# Nanobody mutations against a bacterial GIY-YIG domain protein

The target was a bacterial GIY-YIG domain-containing protein, of which the sequence used may be a single domain. Its site combined β-strand residues with neighbouring helices and the C-terminal tail, offering hydrophobic side chains, acidic groups and accessible backbone.

Target sequence: MDQTFVVYILANRARGVLYVGVTNDLSRRLAEHRAKLVPAFTTRYGVTCLVHIETYNSILEARAREHSLKRWRRTWKFELIEKDNPEWRDLSDDMSS

Starting nanobody (VHH): QVQLQESGGGLVQAGGSLRLSCTTSGFTYTIPAMSWFRQAPGEEREFVGEIILVLRKTRYADSVKGRFTISRDNAKNTFYLQMNSLKTEDTAVYYCARPRGLTRSRSEEYYDPWGQGTQVTVSS

Every structure, outcome and statement about binding here came from computational prediction rather than measurement. Residues are numbered sequentially along each chain, without an antibody scheme, and belong to the binder unless marked as the target's.

In the starting model, CDR1 lay along a target strand: Tyr29 rested on target Glu54 and Tyr56, Thr30 paired its backbone with target Thr55, and Pro32 met target Ile53. In CDR2, Val54 covered target Val6 and Leu26, and Leu55 met target Met95. CDR3 placed Arg98 and Arg100 at target Asp84, and Leu102 against target Ile53 and Met95. Each variant was built on and compared with the reference, meaning the best design up to that point.

## p.Arg100Gln/p.Thr103Leu/p.Tyr110Phe

These three CDR3 mutations underperformed the starting reference in silico by a wide margin. Arg100 had leaned on target Asp84, the Thr103 backbone had hydrogen-bonded to target Asp94, and Tyr110 had grazed target Arg89. The variant could not be placed reliably, so its new contacts were unknown. Removing a positive charge beside an acidic patch may have contributed.

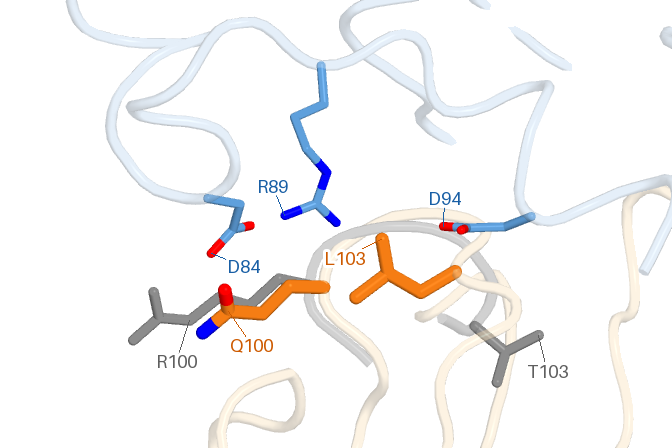
p.Thr103Leu/p.Arg100Gln laid onto the reference pose, with old side chains in gray, new ones in orange, and target Asp84, Arg89 and Asp94 in blue. Each close-up shows one of several predicted models, with close polar atoms joined by dashes; only those that persist from model to model count as bonds in the text.

## p.Leu55Glu/p.Arg56Gly/p.Gly101Val/p.Tyr110His

With these changes to CDR2 and CDR3, the design underperformed in silico. Leu55 had packed against target Met95, while Arg56, Gly101 and Tyr110 had made only glancing contacts. No dependable pose emerged. The set made CDR2 more negative and probably altered flexibility by adding one glycine and removing another, but these effects could not be separated.

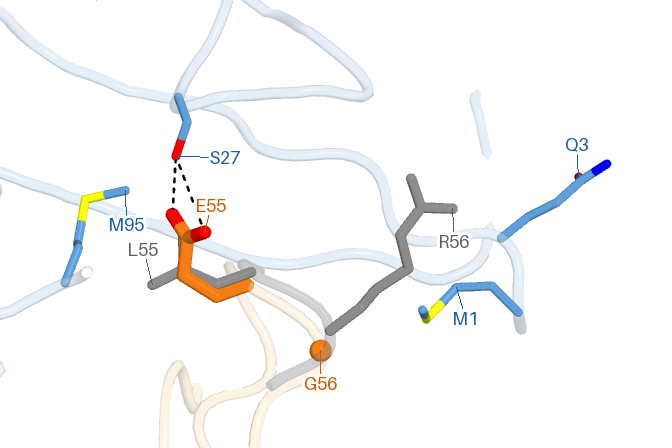
p.Leu55Glu/p.Arg56Gly with target Met1, Gln3, Ser27 and Met95.

## p.Thr28Arg/p.Thr30Leu/p.Arg98His

This combination greatly underperformed the reference in silico. In CDR1, Thr28 had brushed target Tyr56 and Thr30 had paired with target Thr55; in CDR3, Arg98 had formed a salt bridge with target Asp84. Histidine is shorter than arginine and mostly neutral, and leucine lacks the β-branching that suits threonine to an extended backbone. Either could have mattered, although the new pose was too uncertain to tell.

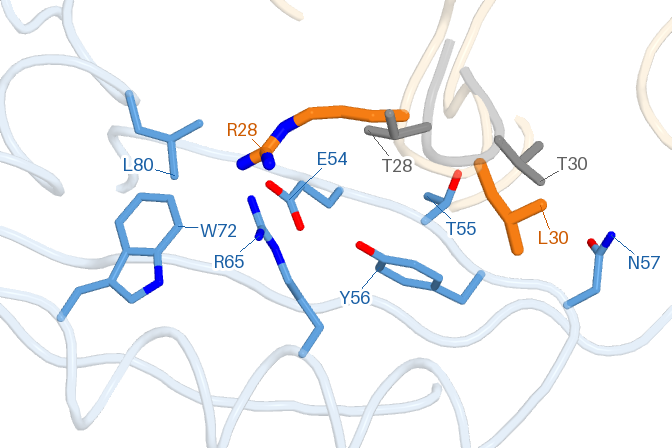
p.Thr30Leu/p.Thr28Arg overlaid on the reference pose near target Glu54, Thr55, Tyr56 and Asn57.

## p.Tyr29Met/p.Pro32Tyr/p.Arg98Tyr

In silico, the variant with these three mutations underperformed severely. It replaced the Tyr29 ring on target Glu54 and Tyr56, put a bulky ring where Pro32 had met target Ile53, and removed the charge that Arg98 had offered target Asp84. Disturbing these contacts together plausibly explained why no reliable complex was predicted.

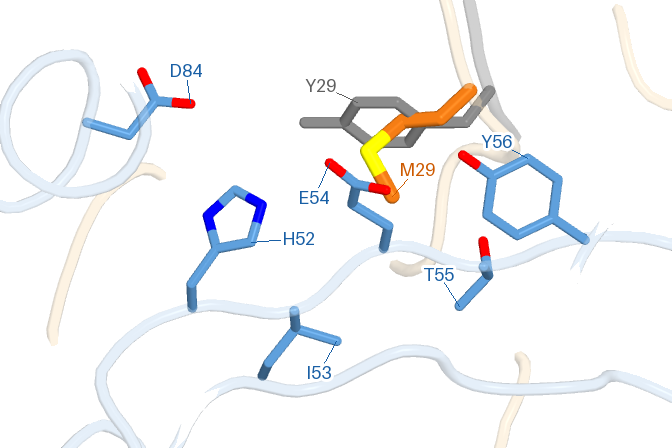
p.Tyr29Met superimposed on the reference pose, with target His52 through Tyr56 and Asp84.

## p.Leu102Val/p.Arg104Ser/p.Tyr110Asn

Shortening these three CDR3 side chains gave a variant that strongly underperformed in silico. Leu102 had bridged target Ile53 and Met95 while its backbone bonded to target Asp94, whereas Arg104 and Tyr110 had been peripheral. Valine may have been too short to span the hydrophobic patch, but there was no trustworthy pose in which to check.

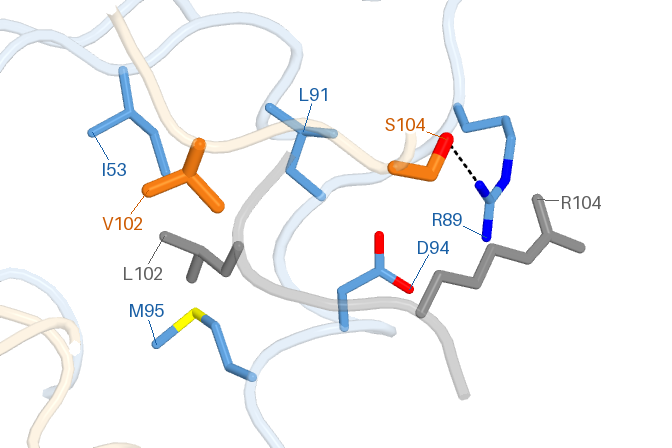
p.Leu102Val/p.Arg104Ser with target Ile53, Leu91, Asp94 and Met95.

## p.Lys57Ser

The single mutation p.Lys57Ser roughly matched the reference in silico and was not kept. Lys57, in CDR2, had only skimmed target Met95, and serine made no consistent contact. The long, charged side chain apparently contributed little in this setting.

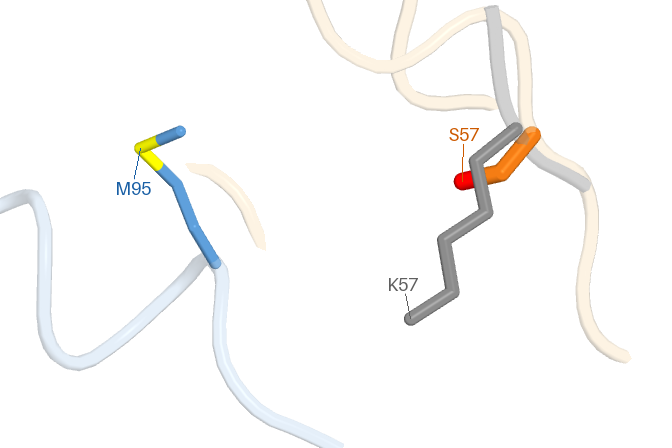
p.Lys57Ser with target Met95.

## p.Tyr29Met/p.Pro32Asn/p.Leu53Thr/p.Arg104Lys

Spread over all three CDRs, these mutations underperformed heavily in silico. Tyr29 and Pro32 had lain against the target strand, while Leu53 and Arg104 had just reached target Thr4 and Asp94, respectively. The variant's placement was unresolved. Losing the aromatic ring and putting polar asparagine beside target Ile53 were plausible causes, though neither was tested alone.

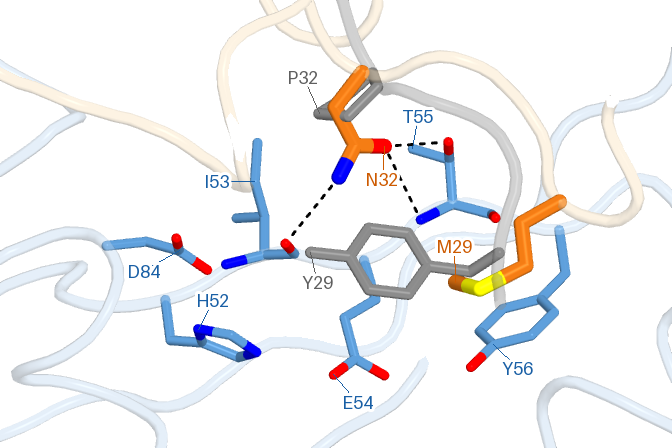
p.Tyr29Met/p.Pro32Asn with target Ile53, Glu54, Thr55 and Tyr56.

## p.Ile51Leu/p.Arg59His/p.Leu102Asn/p.Arg104Glu

The variant carrying this set underperformed by a large margin in silico. Ile51 and Arg59, in CDR2, had lightly touched target Met1 and Ser97, respectively. The CDR3 changes looked more consequential: asparagine replaced the leucine on target Ile53 and Met95, and glutamate risked repulsion from target Asp94. With no reliable pose, both explanations remained inferences.

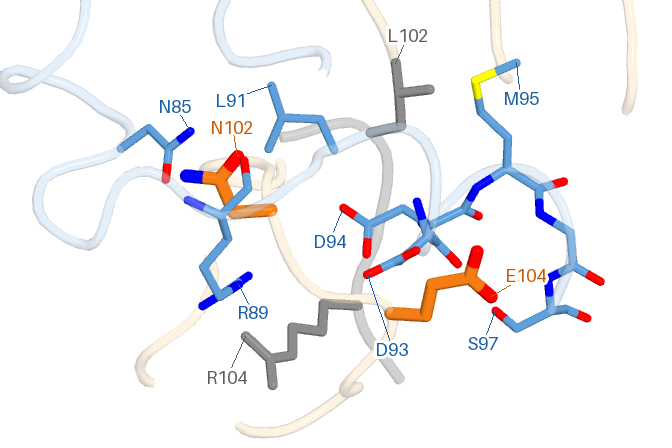
p.Leu102Asn/p.Arg104Glu laid onto the reference pose near target Leu91, Asp93, Asp94 and Met95.

## p.Ile52Arg

Introduced into the starting design, p.Ile52Arg underperformed in silico. Ile52, in CDR2, had held no persistent contact with the target, and the arginine variant could not be positioned with confidence. The contacts did not explain the decline.

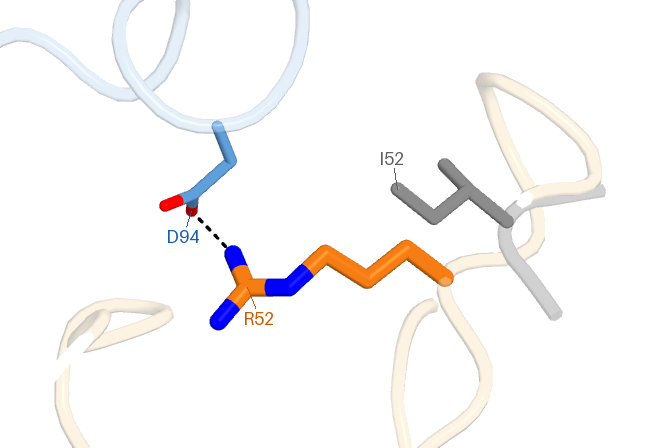
p.Ile52Arg with target Asp94.

## p.Leu53Phe

The CDR2 variant p.Leu53Phe underperformed the reference in silico. Leu53 had made marginal contact with target Thr4, and the position of its replacement was uncertain. Phenylalanine preserved the hydrophobic character, so its larger, rigid ring may have been harder to accommodate.

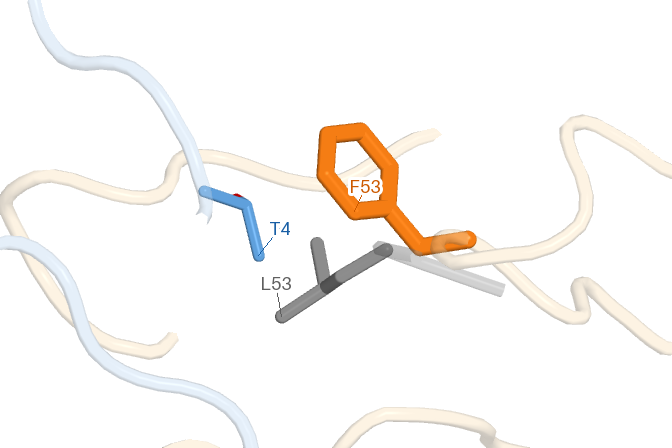
p.Leu53Phe with target Thr4.

## p.Pro32Leu

On its own, p.Pro32Leu underperformed sharply in silico. Pro32 had sat against target Ile53, and the variant yielded no credible pose. Leucine is chemically suited to an isoleucine neighbour, so the cost may have come from its size or from releasing proline's restraint on this version of CDR1.

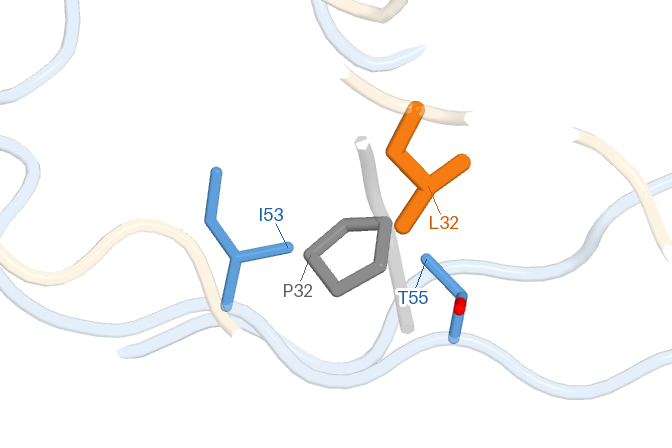
p.Pro32Leu with target Ile53 and Thr55.

## p.Arg59Ser

With p.Arg59Ser, the design was about level with the reference in silico, and the mutation was dropped. Arg59, in CDR2, had grazed target Ser97, whereas serine found no steady partner. Packing between Arg100 and target Asp84 also disappeared, suggesting that this particular contact was dispensable.

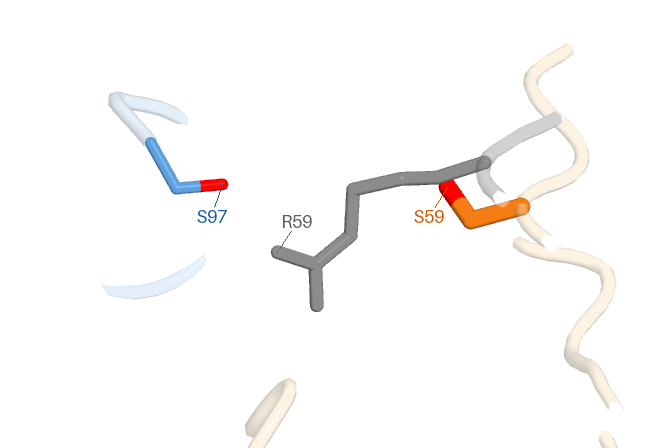
p.Arg59Ser with target Ser97.

## p.Thr28Ile/p.Pro32Leu/p.Gly101Gln

Together, these three mutations outperformed the starting design in silico, and the variant became the reference. In CDR3, Gly101 had scarcely reached target Leu91 and Asp94. Glutamine supplied a side chain that lay against target Leu91, and it hydrogen-bonded to target Arg89, a good partner for an amide. In CDR1, Leu32 kept the contact with target Ile53, while Ile28 gave up a faint one with target Tyr56.

The strand pairing also shifted. Thr30 released target Thr55, which bonded instead to the backbones of Tyr29 and Ile31, and framework Asn74 settled against target Asn57. Since p.Pro32Leu alone had been very costly, one or both companions probably changed how leucine was accommodated.

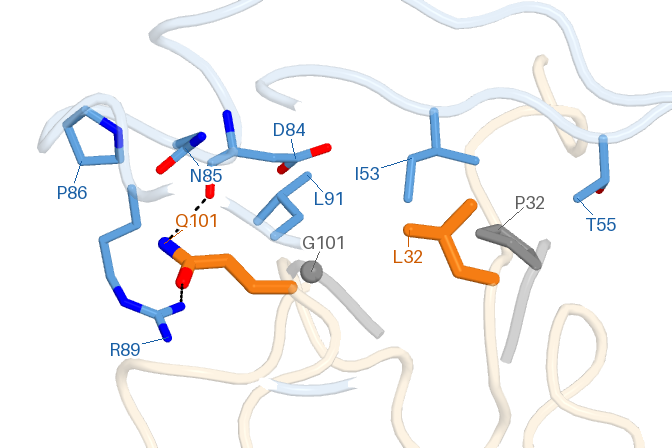
p.Gly101Gln/p.Pro32Leu with target Ile53, Thr55, Arg89 and Leu91.

## p.Tyr29Phe/p.Thr30Asn/p.Leu55Tyr/p.Arg100Leu

Against the new reference, this set greatly underperformed in silico. Tyr29 had provided both packing and backbone pairing along the target strand, Leu55 had rested on target Met95, and Thr30 and Arg100 had lightly touched acidic target residues. No pose was dependable. The lost hydroxyl at 29, added bulk at 55 and lost charge at 100 were all candidates, as was a change in CDR1 shape.

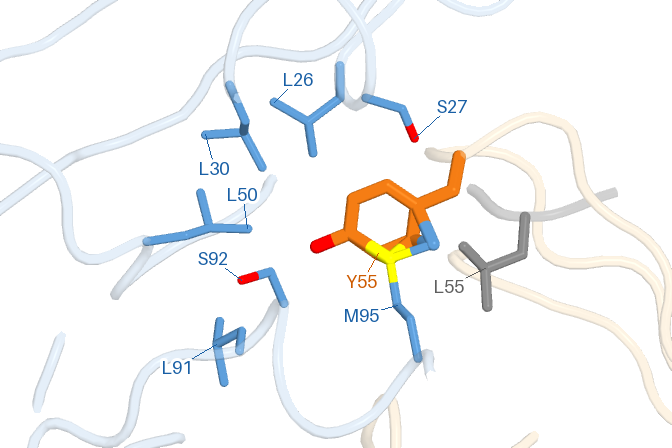
p.Leu55Tyr with target Leu26, Leu30, Leu91 and Met95.

## p.Arg100His

The lone CDR3 mutation p.Arg100His underperformed drastically in silico. Arg100 had been only in slight contact with target Asp84, and the variant's pose was unresolved, so direct contacts did not account for the size of the loss. Arginine may have supported the loop or provided longer-range attraction to the acidic surface.

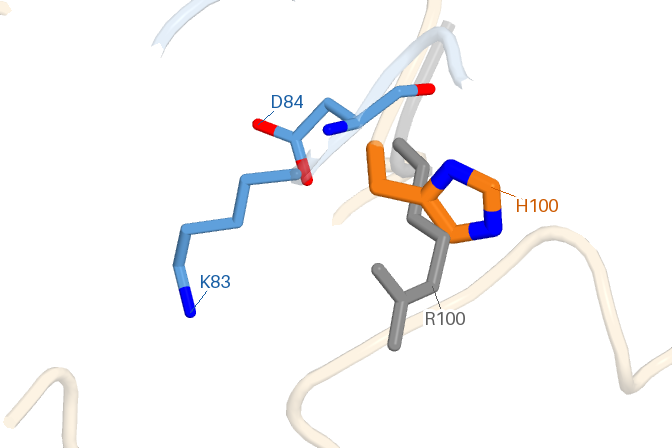
p.Arg100His overlaid on the reference pose with target Lys83 and Asp84.

## p.Leu32Pro/p.Ala33Ser/p.Lys57Ser

Restoring proline alongside two new serines produced a variant that strongly underperformed in silico. Where Leu32 had packed against target Ile53, proline only brushed target Ile53 and Thr55. Position 33 had no stable target contact before or after, and position 57 lost a slight one with target Ser97. Gln101 gained packing on target Asp84. Because p.Lys57Ser had been neutral earlier, a reasonable inference was that the rearranged CDR1 now favored leucine's reach, although the serines could not be excluded.

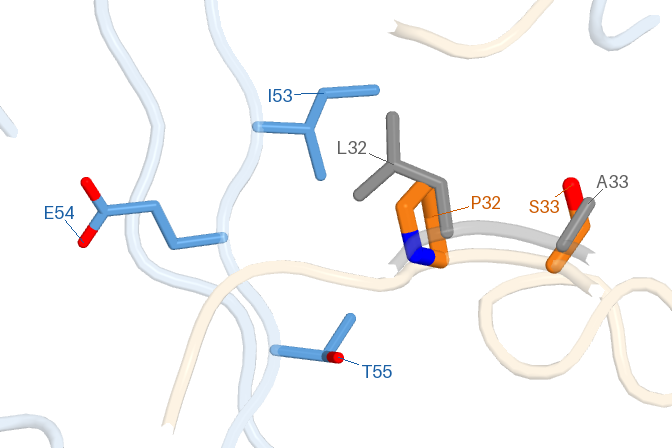
p.Leu32Pro/p.Ala33Ser with target Ile53, Glu54 and Thr55.

## p.Ile52Arg

Introduced into the current reference, p.Ile52Arg outperformed it in silico and was carried forward. Isoleucine had made no lasting target contact, but arginine, a long hydrogen-bond donor, reached the backbone of target Asp94. Leu102 meanwhile lost its packing on target Met95. The same mutation had hurt the starting design, so the intervening CDR1 and CDR3 changes may have positioned the binder to use it.

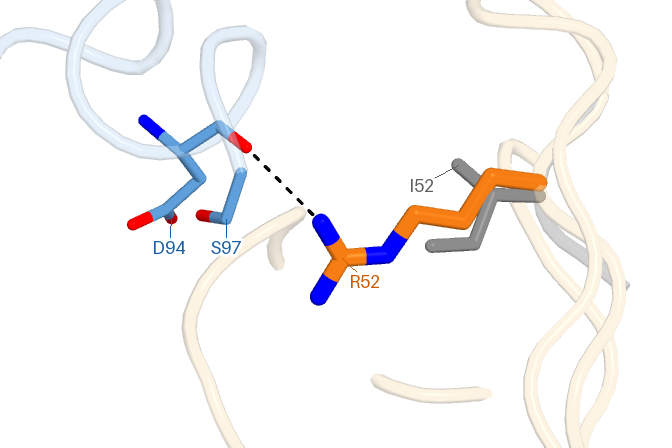
p.Ile52Arg with target Asp94 and Ser97.

## p.Phe27Val/p.Leu55Glu/p.Thr58Arg/p.Arg104Leu

The variant with these four mutations outperformed the reference in silico and replaced it. Glu55 retained leucine's packing on target Met95 and added a hydrogen bond to the backbone of target Ser96, consistent with glutamate's aliphatic stem and polar tip. Leu104 settled on target Ser96, where arginine had only skimmed target Asp94. Val27 lost the packing of Phe27 on target Glu54 and Arg65, and position 58 still had no steady partner.

Elsewhere, Arg56 and Lys57 gained hydrogen bonds to the backbones of target Asn24 and Ser97, respectively. The Arg98 salt bridge disappeared, as did packing of Asn74 on target Asp2 and Gln101 on target Leu91. Closer engagement of the target's tail may have outweighed these losses. No single mutation could be credited, and p.Leu55Glu had also appeared in an underperforming set.

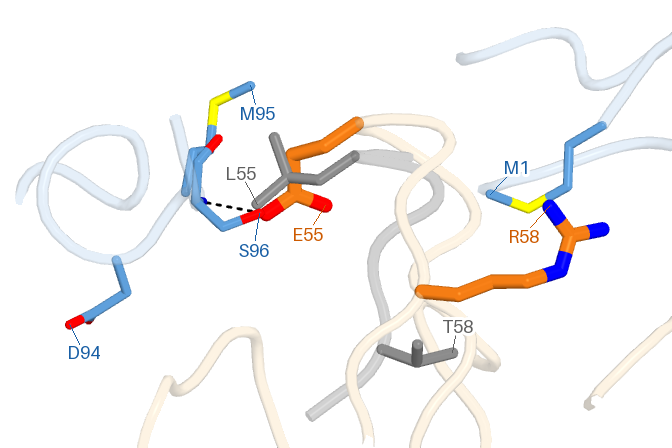
p.Leu55Glu/p.Thr58Arg with target Met1, Asp94, Met95 and Ser96.

## p.Leu32Phe/p.Arg52Ile/p.Val54Ile

These three hydrophobic replacements underperformed the reference in silico by a wide margin. Phe32 only grazed target Ile53 and Thr55, suggesting that its ring fitted less well than leucine. Ile52 lost the hydrogen bond to target Asp94, undoing a mutation that had helped by itself, and Leu104 left target Ser96. Ile54 extended valine's contact with target Leu26 to target Val6 and Ile53, while Asn74 met target Asp2 and Leu102 met target Leu91. The added packing apparently did not compensate.

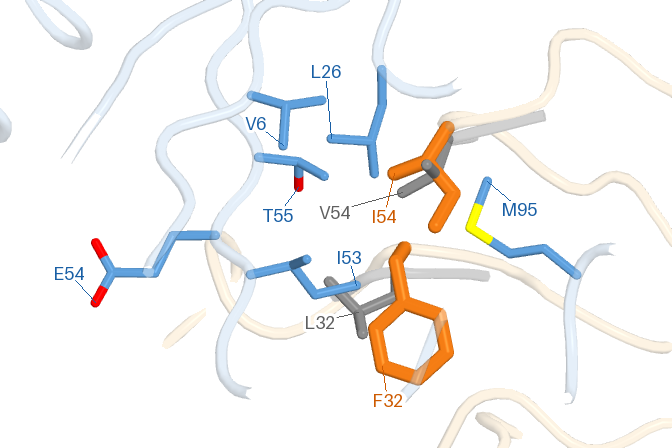
p.Val54Ile/p.Leu32Phe with target Val6, Leu26, Ile53 and Thr55.

## The resulting design

The overall best design combined p.Thr28Ile/p.Pro32Leu/p.Gly101Gln, p.Ile52Arg and p.Phe27Val/p.Leu55Glu/p.Thr58Arg/p.Arg104Leu. It far outperformed the starting nanobody in silico, and its interface was predicted with confidence.

Final sequence: QVQLQESGGGLVQAGGSLRLSCTTSGVIYTILAMSWFRQAPGEEREFVGEIRLVERKRRYADSVKGRFTISRDNAKNTFYLQMNSLKTEDTAVYYCARPRQLTLSRSEEYYDPWGQGTQVTVSS

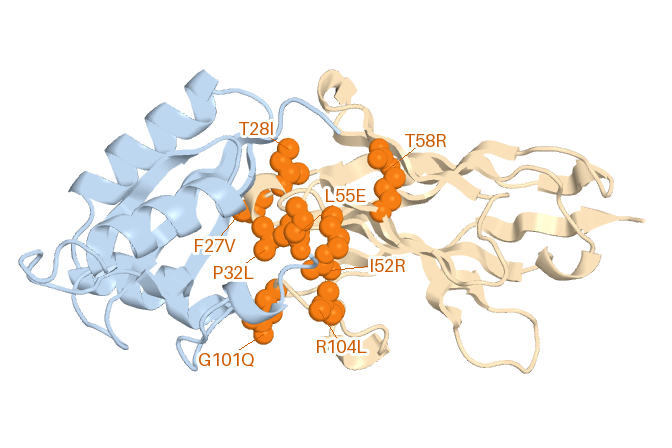
The whole final complex, with the target in pale blue, the binder in pale orange and side chains that differ from the start as orange spheres.

## What this target wanted from a binder

The predictions favored a binder that paired with the target strand and covered the adjoining hydrophobic patch. Aromatic Tyr29 lay on target Glu54 and Tyr56, and the backbones of Tyr29 and Ile31 bonded to target Thr55. Aliphatic side chains suited the patch: Leu32 on target Ile53, Val54 on target Leu26, and Leu102 across target Ile53, Asp94 and Met95.

Around that core, the models favored long polar side chains able to reach target backbone. Arg52, Glu55 and Lys57 bonded to the target's C-terminal stretch, where Leu104 added packing, and Arg56 reached target Asn24. Polar framework residues Arg72, Asn74 and Asn77 converged on target Asn57.

The predictions argued against histidine in place of Arg100 and phenylalanine at 53. On the weaker evidence of combined mutations, they also disfavored replacing Tyr29, aromatic rings at 32, and shorter or polar residues at 102. Leu32 and Arg52 were favored only in a suitable background, since each was costly alone in the starting design, so they were best kept with the mutations that accompanied them.